# Tuning a minibinder against ComK

The starting design is a 67-residue minibinder aimed at the competence protein ComK from Allobaculum stercoricanis.

Target sequence: MTKLFFNSSLISHLQNCDVIYYDFLQSQVILENNDHNCAIPLLSLNLFLNRCAQYFGHSISGQKEAYKTIMHAKKSIPILLSQTPLLFFLPLKQNGLTIYINYSRLTYLPQQKDRSTLSFVDDFQLEGLLTNQVERNYLNAKWYLHKIYSSQSSQ

Starting binder: PRRLRFPPLDDLPVDLDDYFDDDDNANDPEALEAFFAANSPAVVARVLRYYYRFFRRRGGGRWERLQ

Folding the sequences together gives this model.
């Protein structure tokens, strides 16, 4: 029997989460927002992300290679699962862990400190981030979206 | 309002950001297993307690299952 975790409700879960991370102590991928956690028992975050990409008809490796080529990037590669709806997740790494944030749900705040707190549209907060990492990754992600949409009419 | 925080690791005997780079991190089971093999049990136990507190949910918490 097929992958019950990867069905039409997946889009809703991805649209409504603020962050995605891996709890390696419980071997679970966590999708979290201000109201809920959703847990998916998988062996790795990469396995989850690859299965999401397969649902949308592509691969994480192909998407990452496109980003690296267009942005001349080596690290901090975001995950673009879908353009419509926009499902775009940016990596933030700290303390040996990577947390992916949902670009579409981020309420970006001005960065005037060494450390930053990110807020999301539902008031979920991600605290203690390095400001330079947040600023760089957000601006690069925004620029990437601009580049891939450049062949479209401006509105 | 729910919060998730990256607390500092001031008390740990290893710099986890130095040990794990962007391609290797604690989210990767293979990289984590290599870390456990390369460090003493005492160091591993302290790092695991830190991550356990970082990820632990309070008793009685519920997790929605993704179908």
């Amino acid at each position: 029997m097929t992958k019950l975790f990867f069905n039409s409700s997946l889009i809703s879960h991805l649209q409504n989460c603020d962050v995605i991370y891996y709890d390696f102590l419980q071997s679970q991928v966590i999708l979290e927002n201000n109201d809920h956690n959703c847990a998916i028992p998988l062996l790795s975050l990469n396995l989850f992300l690859n299965r999401c990409a397969q649902y949308f008809g592509h691969s994480i490796s192909g998407q990452k290679e496109a980003y690296k080529t267009i942005m001349h990037a080596k690290k901090s590669i975001p995950i673009l699962l879908s353009q419509t709806p926009l499902l775009f997740f940016l990596p933030l790494k700290q303390n040996g862990l990577t947390i992916y944030i949902n670009y579409s749900r981020l309420t970006y705040l001005p960065q005037q400190k060494d450390r930053s707190t990110l807020s999301f549209v539902d008031d979920f907060q991600l605290e203690g981030l390095l400001t330079n990492q947040v600023e760089r990754n957000y601006l690069n992600a925004k620029w990437y979206l601009h580049k891939i949409y450049s062949s479209q009419s401006s509105q | 309002p729910r919060r998730l925080r990256f607390p500092p690791l001031d008390d740990l005997p290893v710099d986890l950001d130095d040990y794990f780079d962007d391609d290797d991190n604690a989210n990767d089971p293979e990289a984590l297993e290599a870390f456990f093999a390369a460090n003493s049990p005492a160091v591993v136990a302290r790092v695991l307690r830190y991550y356990y507190r970082f990820f632990r949910r309070r008793g009685g918490g519920r997790w929605e299952r993704l179908q």

The binder's first strand pairs with target Q125 and E127, and a long loop runs along target K93 to T98. Its two helices meet around target F24, while W63, on its second strand, rests on target I30, N37 and A39. Every structure and outcome here comes from a model's prediction, with nothing measured at the bench.

## D21→G + D22→G + A34→R + V43→T

In the binder's long loop, the D21 backbone hydrogen-bonds to target K93, and D22 lies against target K75. Helix residues A34 and V43 have no consistent partner.

Predicted binding is reduced, and the model cannot place this candidate reliably. Adjacent glycines may loosen the loop too much. The starting design stays.

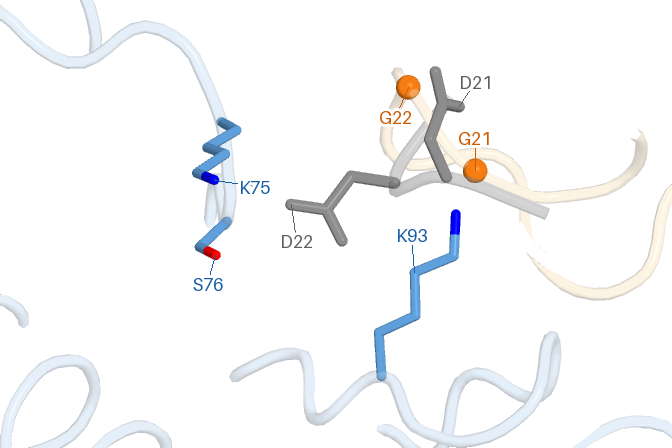
D22→G and D21→G near target K75, S76 and K93, with old side chains gray, new ones orange and target residues blue. Each close-up shows one of several predicted models, with close polar atoms joined by dashes; a bond that most other predictions lack is treated as absent in the text.

## A26→L + G61→R

Loop residue A26 shares a backbone hydrogen bond with target G96. G61, just before the second strand, makes no lasting contact.

The predicted effect is positive, making this the best design so far. L26 keeps the bond and settles against target F24 and G96. R61 hydrogen-bonds to target H36 and pairs its backbone with target N37 and A39, while binder D22 gains a salt bridge to target K93. Added hydrophobic burial and strand pairing could both contribute.

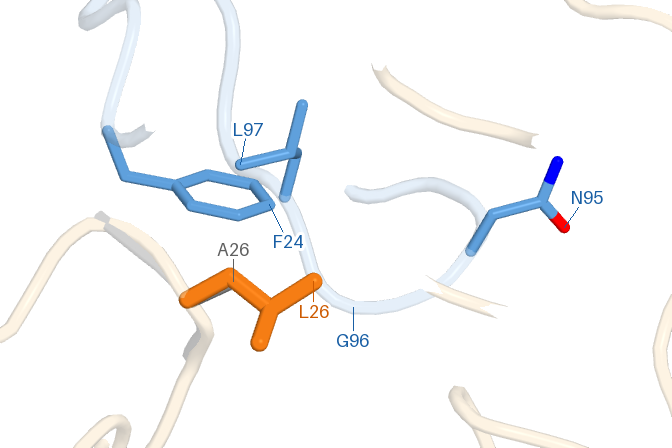
A26→L beside target F24, G96 and L97.

## P1→S + R2→A + N27→G + G59→A

P1 touches target D123, and R2 salt-bridges target E32 amid contacts with target N33 to H36. Loop residue N27 hydrogen-bonds to the target T98 backbone. The backbone of G59, ending the second helix, bonds to target N37.

This candidate ranks far worse and is dropped. It has no dependable pose, so the cause stays open.

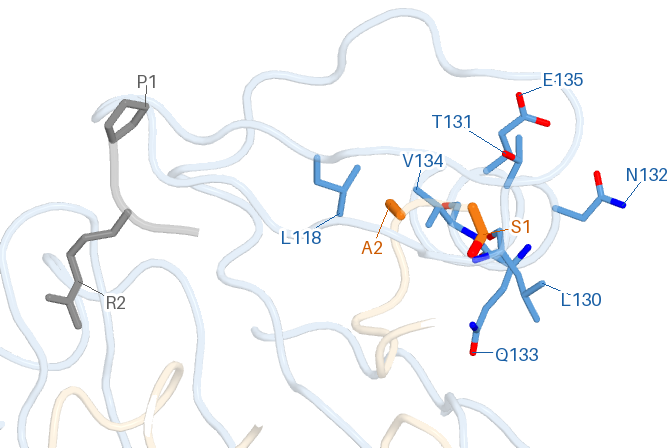
R2→A and P1→S overlaid on the earlier pose, with target L118 and L130 to E135.

## R5→V + D22→G + N25→D + L26→A

R5, on the first strand, salt-bridges target E127, as D22 does target K93. N25 hydrogen-bonds to target T98, and L26 covers target F24 and G96.

These swaps are expected to reduce affinity and are not kept. V5 still touches target E127 and D25 still bonds to target T98, but both salt bridges vanish, and A26 no longer presses on target G96. A less firmly held loop is one plausible cost.

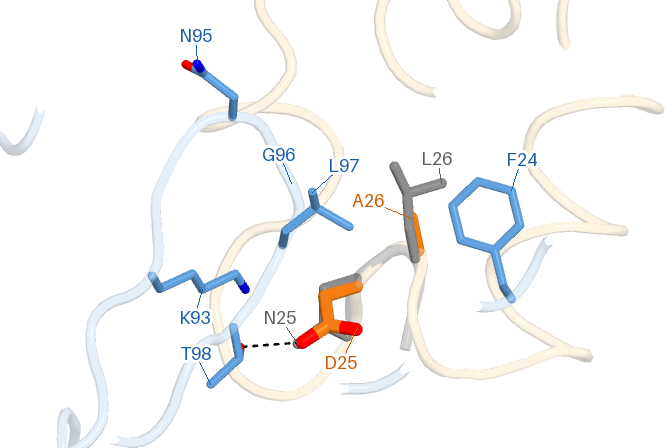
L26→A and N25→D near target F24, G96 and T98.

## F20→H + R58→Q + L66→F

Loop residue F20 rests on target G96, and R58, on the second helix, salt-bridges target E32. L66, on the second strand, only grazes target L4.

The candidate ranks worse and is set aside. F66 finds target F5, C38 and I40, but H20 and Q58 hardly reach ComK. The new packing apparently cannot repay the lost ring contact and charge pair.

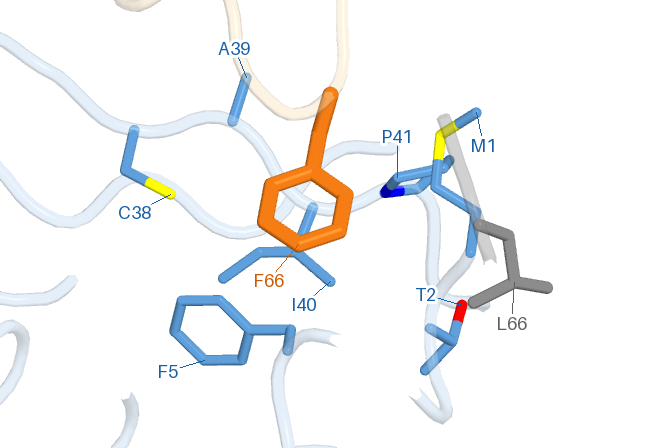
L66→F by target F5, C38 and I40, with the old binder overlaid on the new pose.

## F6→Y + R61→I + R65→K

F6, on the first strand, nestles among target Q94, I99 and L129. R61 bonds to target H36, N37 and A39, while R65 has no regular partner.

Predicted binding is sharply reduced, with no reliable placement, and the swaps are discarded. A hydroxyl may suit the largely hydrophobic F6 site poorly, and isoleucine lacks arginine's hydrogen-bonding side chain.

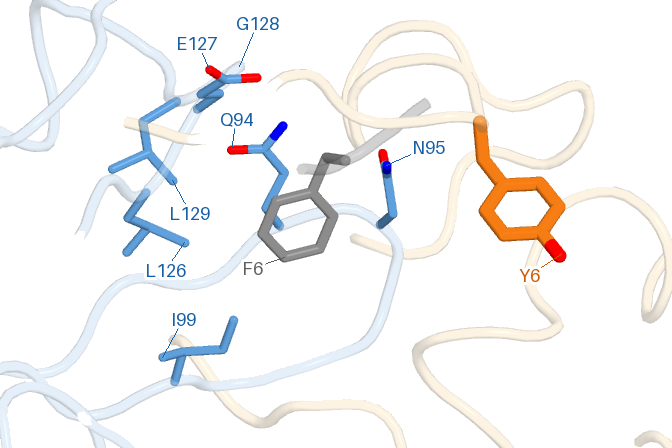
F6→Y overlaid on the earlier pose, near target Q94, I99 and L129.

## L9→F + Y51→R + E64→K

Loop residue L9 touches target N95. Y51, on the second helix, lies against target F24, N95 and L97 and bonds to the N95 backbone. E64 skims target T2 to L4.

The predicted effect is negative, so the best design so far stands. The binder shifts: F9 reaches target Q94, N95 and L130, K64 holds nothing, and R51 retains only target F24. Arginine probably fills this hydrophobic patch less well than tyrosine.

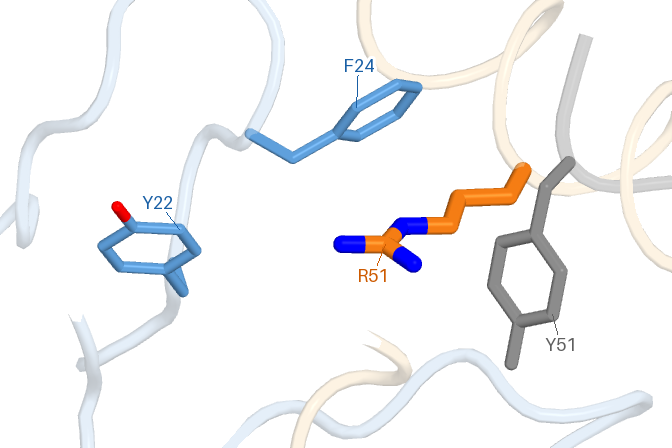
Y51→R by target Y22 and F24, with the old binder overlaid on the new pose.

## R2→Y + F55→H + W63→Y + E64→L

R2 engages target E32 to H36, and F55, on the second helix, covers target Y21 to L25 and L97. W63 now sits against target L4, L10, H13 and I40, while E64 is peripheral.

This candidate ranks much worse, lacks a trustworthy pose and is dropped. Making two well-packed aromatics smaller and more polar may be responsible.

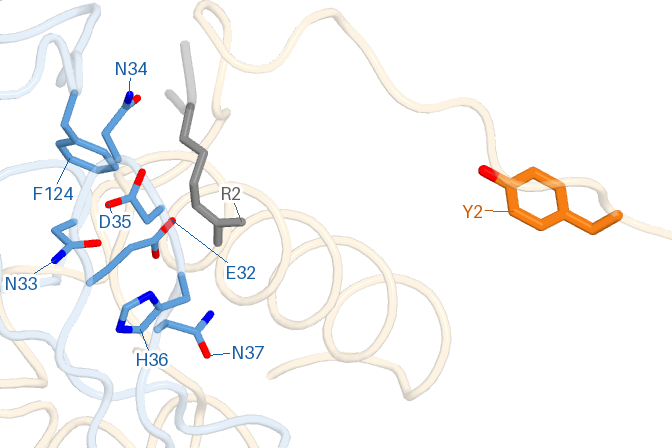
R2→Y overlaid on the earlier pose, near target E32 to N37.

## R5→V + D17→N + N25→D + F36→A

R5 salt-bridges target E127, and N25 bonds to target T98. Loop residue D17 touches target Q94 and bonds to the target N95 and G96 backbones. F36, on the first helix, has no stable contact.

Predicted binding is improved, and all four swaps carry forward. V5 gives up the salt bridge, but N17 adds hydrogen bonds with target K93, and D25 adds one to the target T98 backbone. Unlike aspartate, asparagine's side chain can donate to backbone carbonyls, which may suit this loop. R5→V and N25→D also appeared in a weaker-ranked candidate, so their accompanying swaps matter.

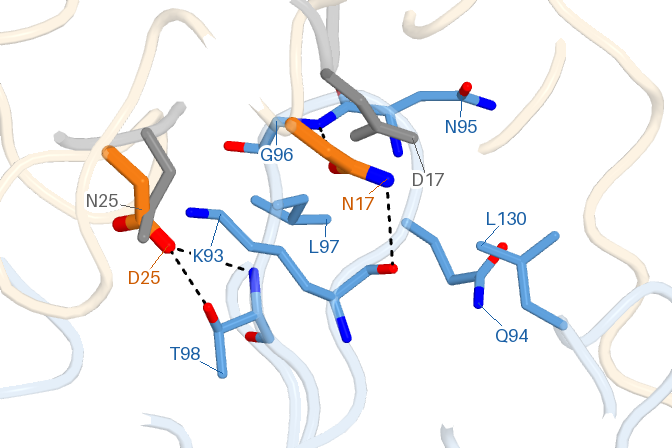
D17→N and N25→D along target K93 to T98.

## R2→Q + F20→Y + D23→P

R2 still salt-bridges target E32. In the long loop, F20 contacts target K93 and G96, and D23 salt-bridges target K64.

A large drop in affinity is expected, and the model finds no convincing pose. Proline removes a charge and constrains the backbone, which could distort the loop. None of these swaps is kept.

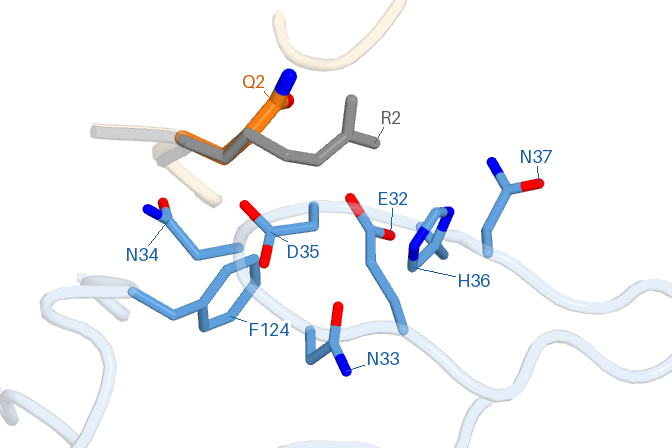
R2→Q near target E32, N34 and F124.

## N27→L + L32→Q + R58→K

N27 touches target L45 and bonds to the target T98 backbone. L32, on the first helix, leans on target F24, and R58 pairs with target E32.

The predicted effect is strongly negative, with the placement uncertain, and the candidate is discarded. Leucine cannot make a side-chain hydrogen bond, and glutamine brings polarity to a hydrophobic contact; either could hurt.

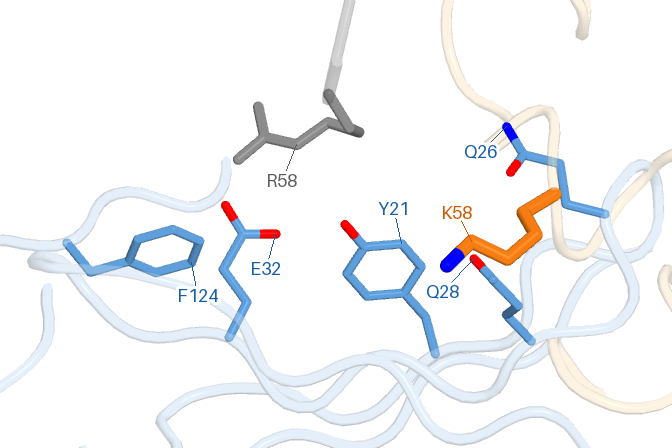
R58→K overlaid on the earlier pose, near target Y21 and E32.

## L16→Y + D21→E + Y51→Q + L66→M

Loop residue L16 touches target N95. Y51 covers target F24 and L97 and bonds to the target Q94 and N95 backbones. D21 and L66 merely brush target K93 and C38, respectively.

The candidate ranks far worse and is left behind. The pose moves, Y16 and E21 keep similar contacts, and M66 has none. Q51 retains the packing but loses both hydrogen bonds, again suggesting that tyrosine does two jobs here.

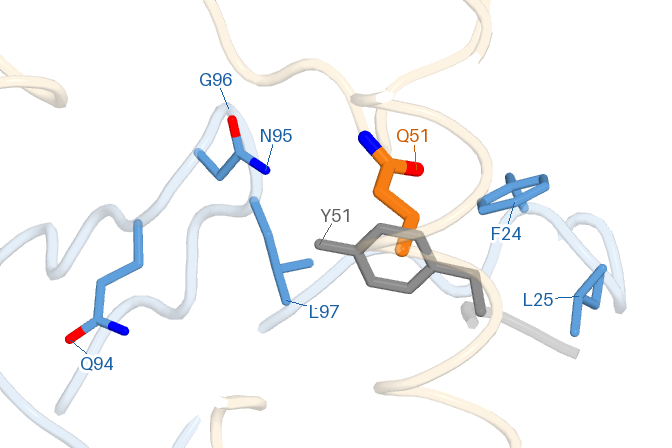
Y51→Q near target F24, Q94, N95 and L97.

## L26→R + N27→S + R62→Q

L26 holds target F24 and G96, and N27 contacts target L45 and T98. R62, just before the second strand, rests on target H36.

Predicted binding is reduced, so the swaps are not adopted. R26 and Q62 lose touch with ComK, S27 meets only target S44, and binder N17 and D25 shed hydrogen bonds. A charge at the hydrophobic position 26 may unseat the loop.

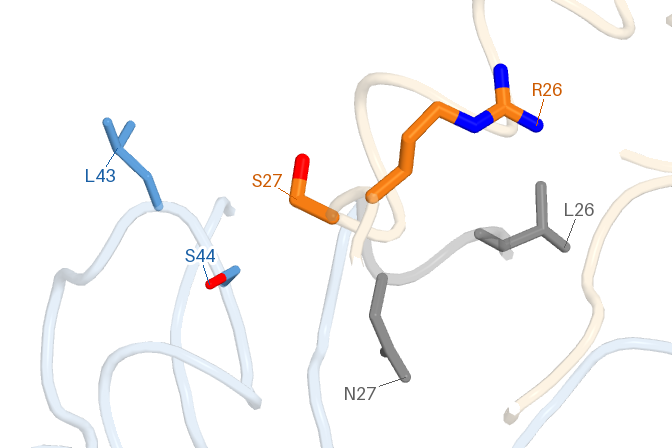
N27→S and L26→R near target L43 and S44, with the old binder overlaid on the new pose.

## P1→A + R2→A + Y52→R

P1 touches target D123, and R2 spans target E32 to H36, F124 and Q125. Y52, on the second helix, lies against target L25.

These swaps are expected to enhance affinity, giving a new best design so far. A1 makes only faint contact, A2 keeps the backbone bonds to target N34 and Q125, and R52 still meets target L25. Binder R61 takes over the bonds to target E32 and N33, perhaps using room that R2 vacates. The R2 side chain is therefore dispensable in this setting, despite the earlier losses involving it.

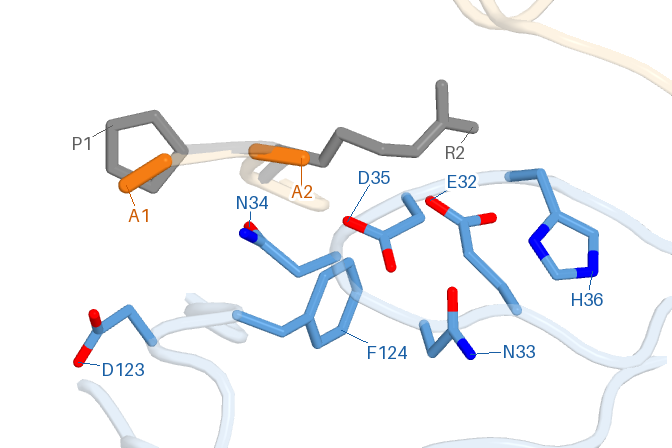
R2→A and P1→A near target E32, N34, D123 and F124.

## A1→P + N17→D + D22→G + L26→A

A1 grazes target N34 and D123. N17 bonds to target K93, N95 and G96, D22 engages target K75, S76 and K93, and L26 covers target F24, G96 and L97.

This candidate ranks far worse and is dropped. P1 rests on target D123, but D17 loses target K93, G22 keeps only a backbone bond, and A26 scarcely reaches its neighbors. Binder D25 also releases target T98, suggesting that the loop's contacts support one another.

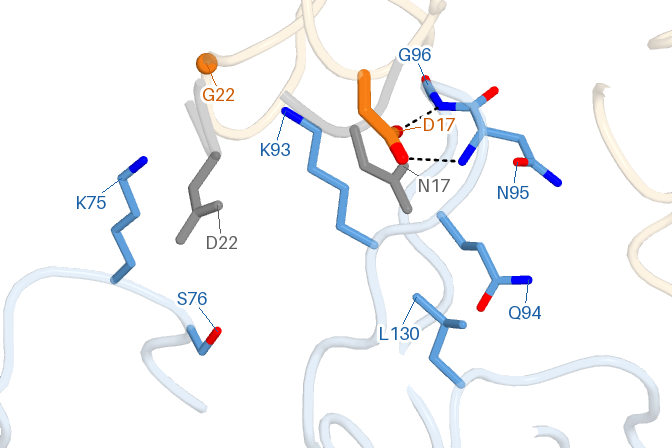
N17→D and D22→G near target K75, S76, K93 and N95.

## D22→N + L26→K + R61→K + L66→I

D22 salt-bridges target K93, and L26 sits against target F24, G96 and L97. R61 links target E32, N33, H36 and N37. L66 now lies among target L10, H13, C38 and I40.

Predicted binding is greatly reduced, with no credible pose, and the swaps are discarded. Neutralizing D22 and charging position 26 may undermine the loop, while lysine offers fewer hydrogen bonds than arginine.

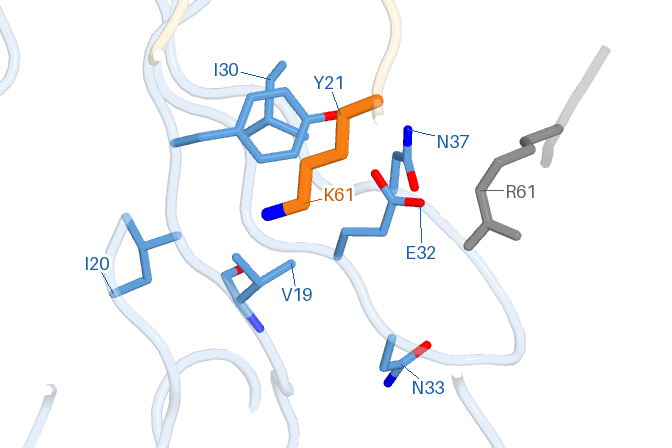
R61→K overlaid on the earlier pose, near target E32, N33 and N37.

## What ComK wants from a binder

The best design overall carries P1→A + R2→A + R5→V + D17→N + N25→D + A26→L + F36→A + Y52→R + G61→R. It ranks far better than the start, with a confidently predicted interface.

Final binder: AARLVFPPLDDLPVDLNDYFDDDDDLNDPEALEAFAAANSPAVVARVLRYYRRFFRRRGGRRWERLQ

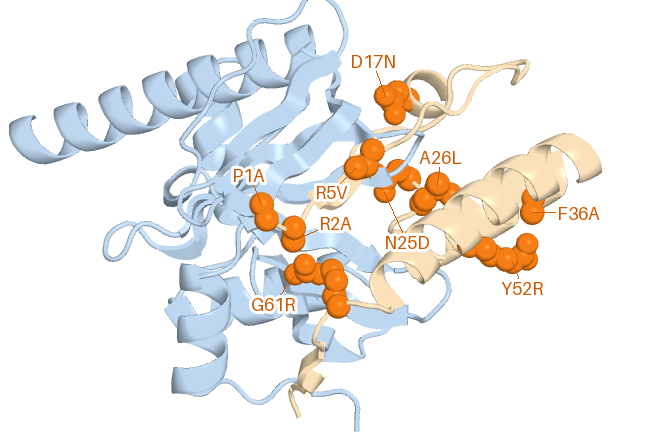
The whole final complex, with the target pale blue, the binder pale orange and side chains that differ from the start as orange spheres.

Since swaps always came in groups, single-position preferences are inferences. The predictions favor backbone pairing at both ends of the binder, with target Q125 and E127 at one and target N37 and A39 at the other. Hydrophobic binder residues L4, F6, W63 and L66 pack alongside.

Around target F24 and L97, they favor leucines at binder positions 26 and 32 and aromatics at 51 and 55, with Y51 also bonding to the target backbone. The long loop does best with F20 against target G96, hydrogen-bonding side chains at 17, 25 and 27, and acids at 22 and 23 facing target K93 and K64. Binder R58 and R61 meet target E32, and position 2 can be small when R61 takes over.

The changes to avoid are removing the charge at binder position 22, shrinking or charging L26, and replacing F20, N27, Y51, R58 or R61. Every candidate that did so ranks worse.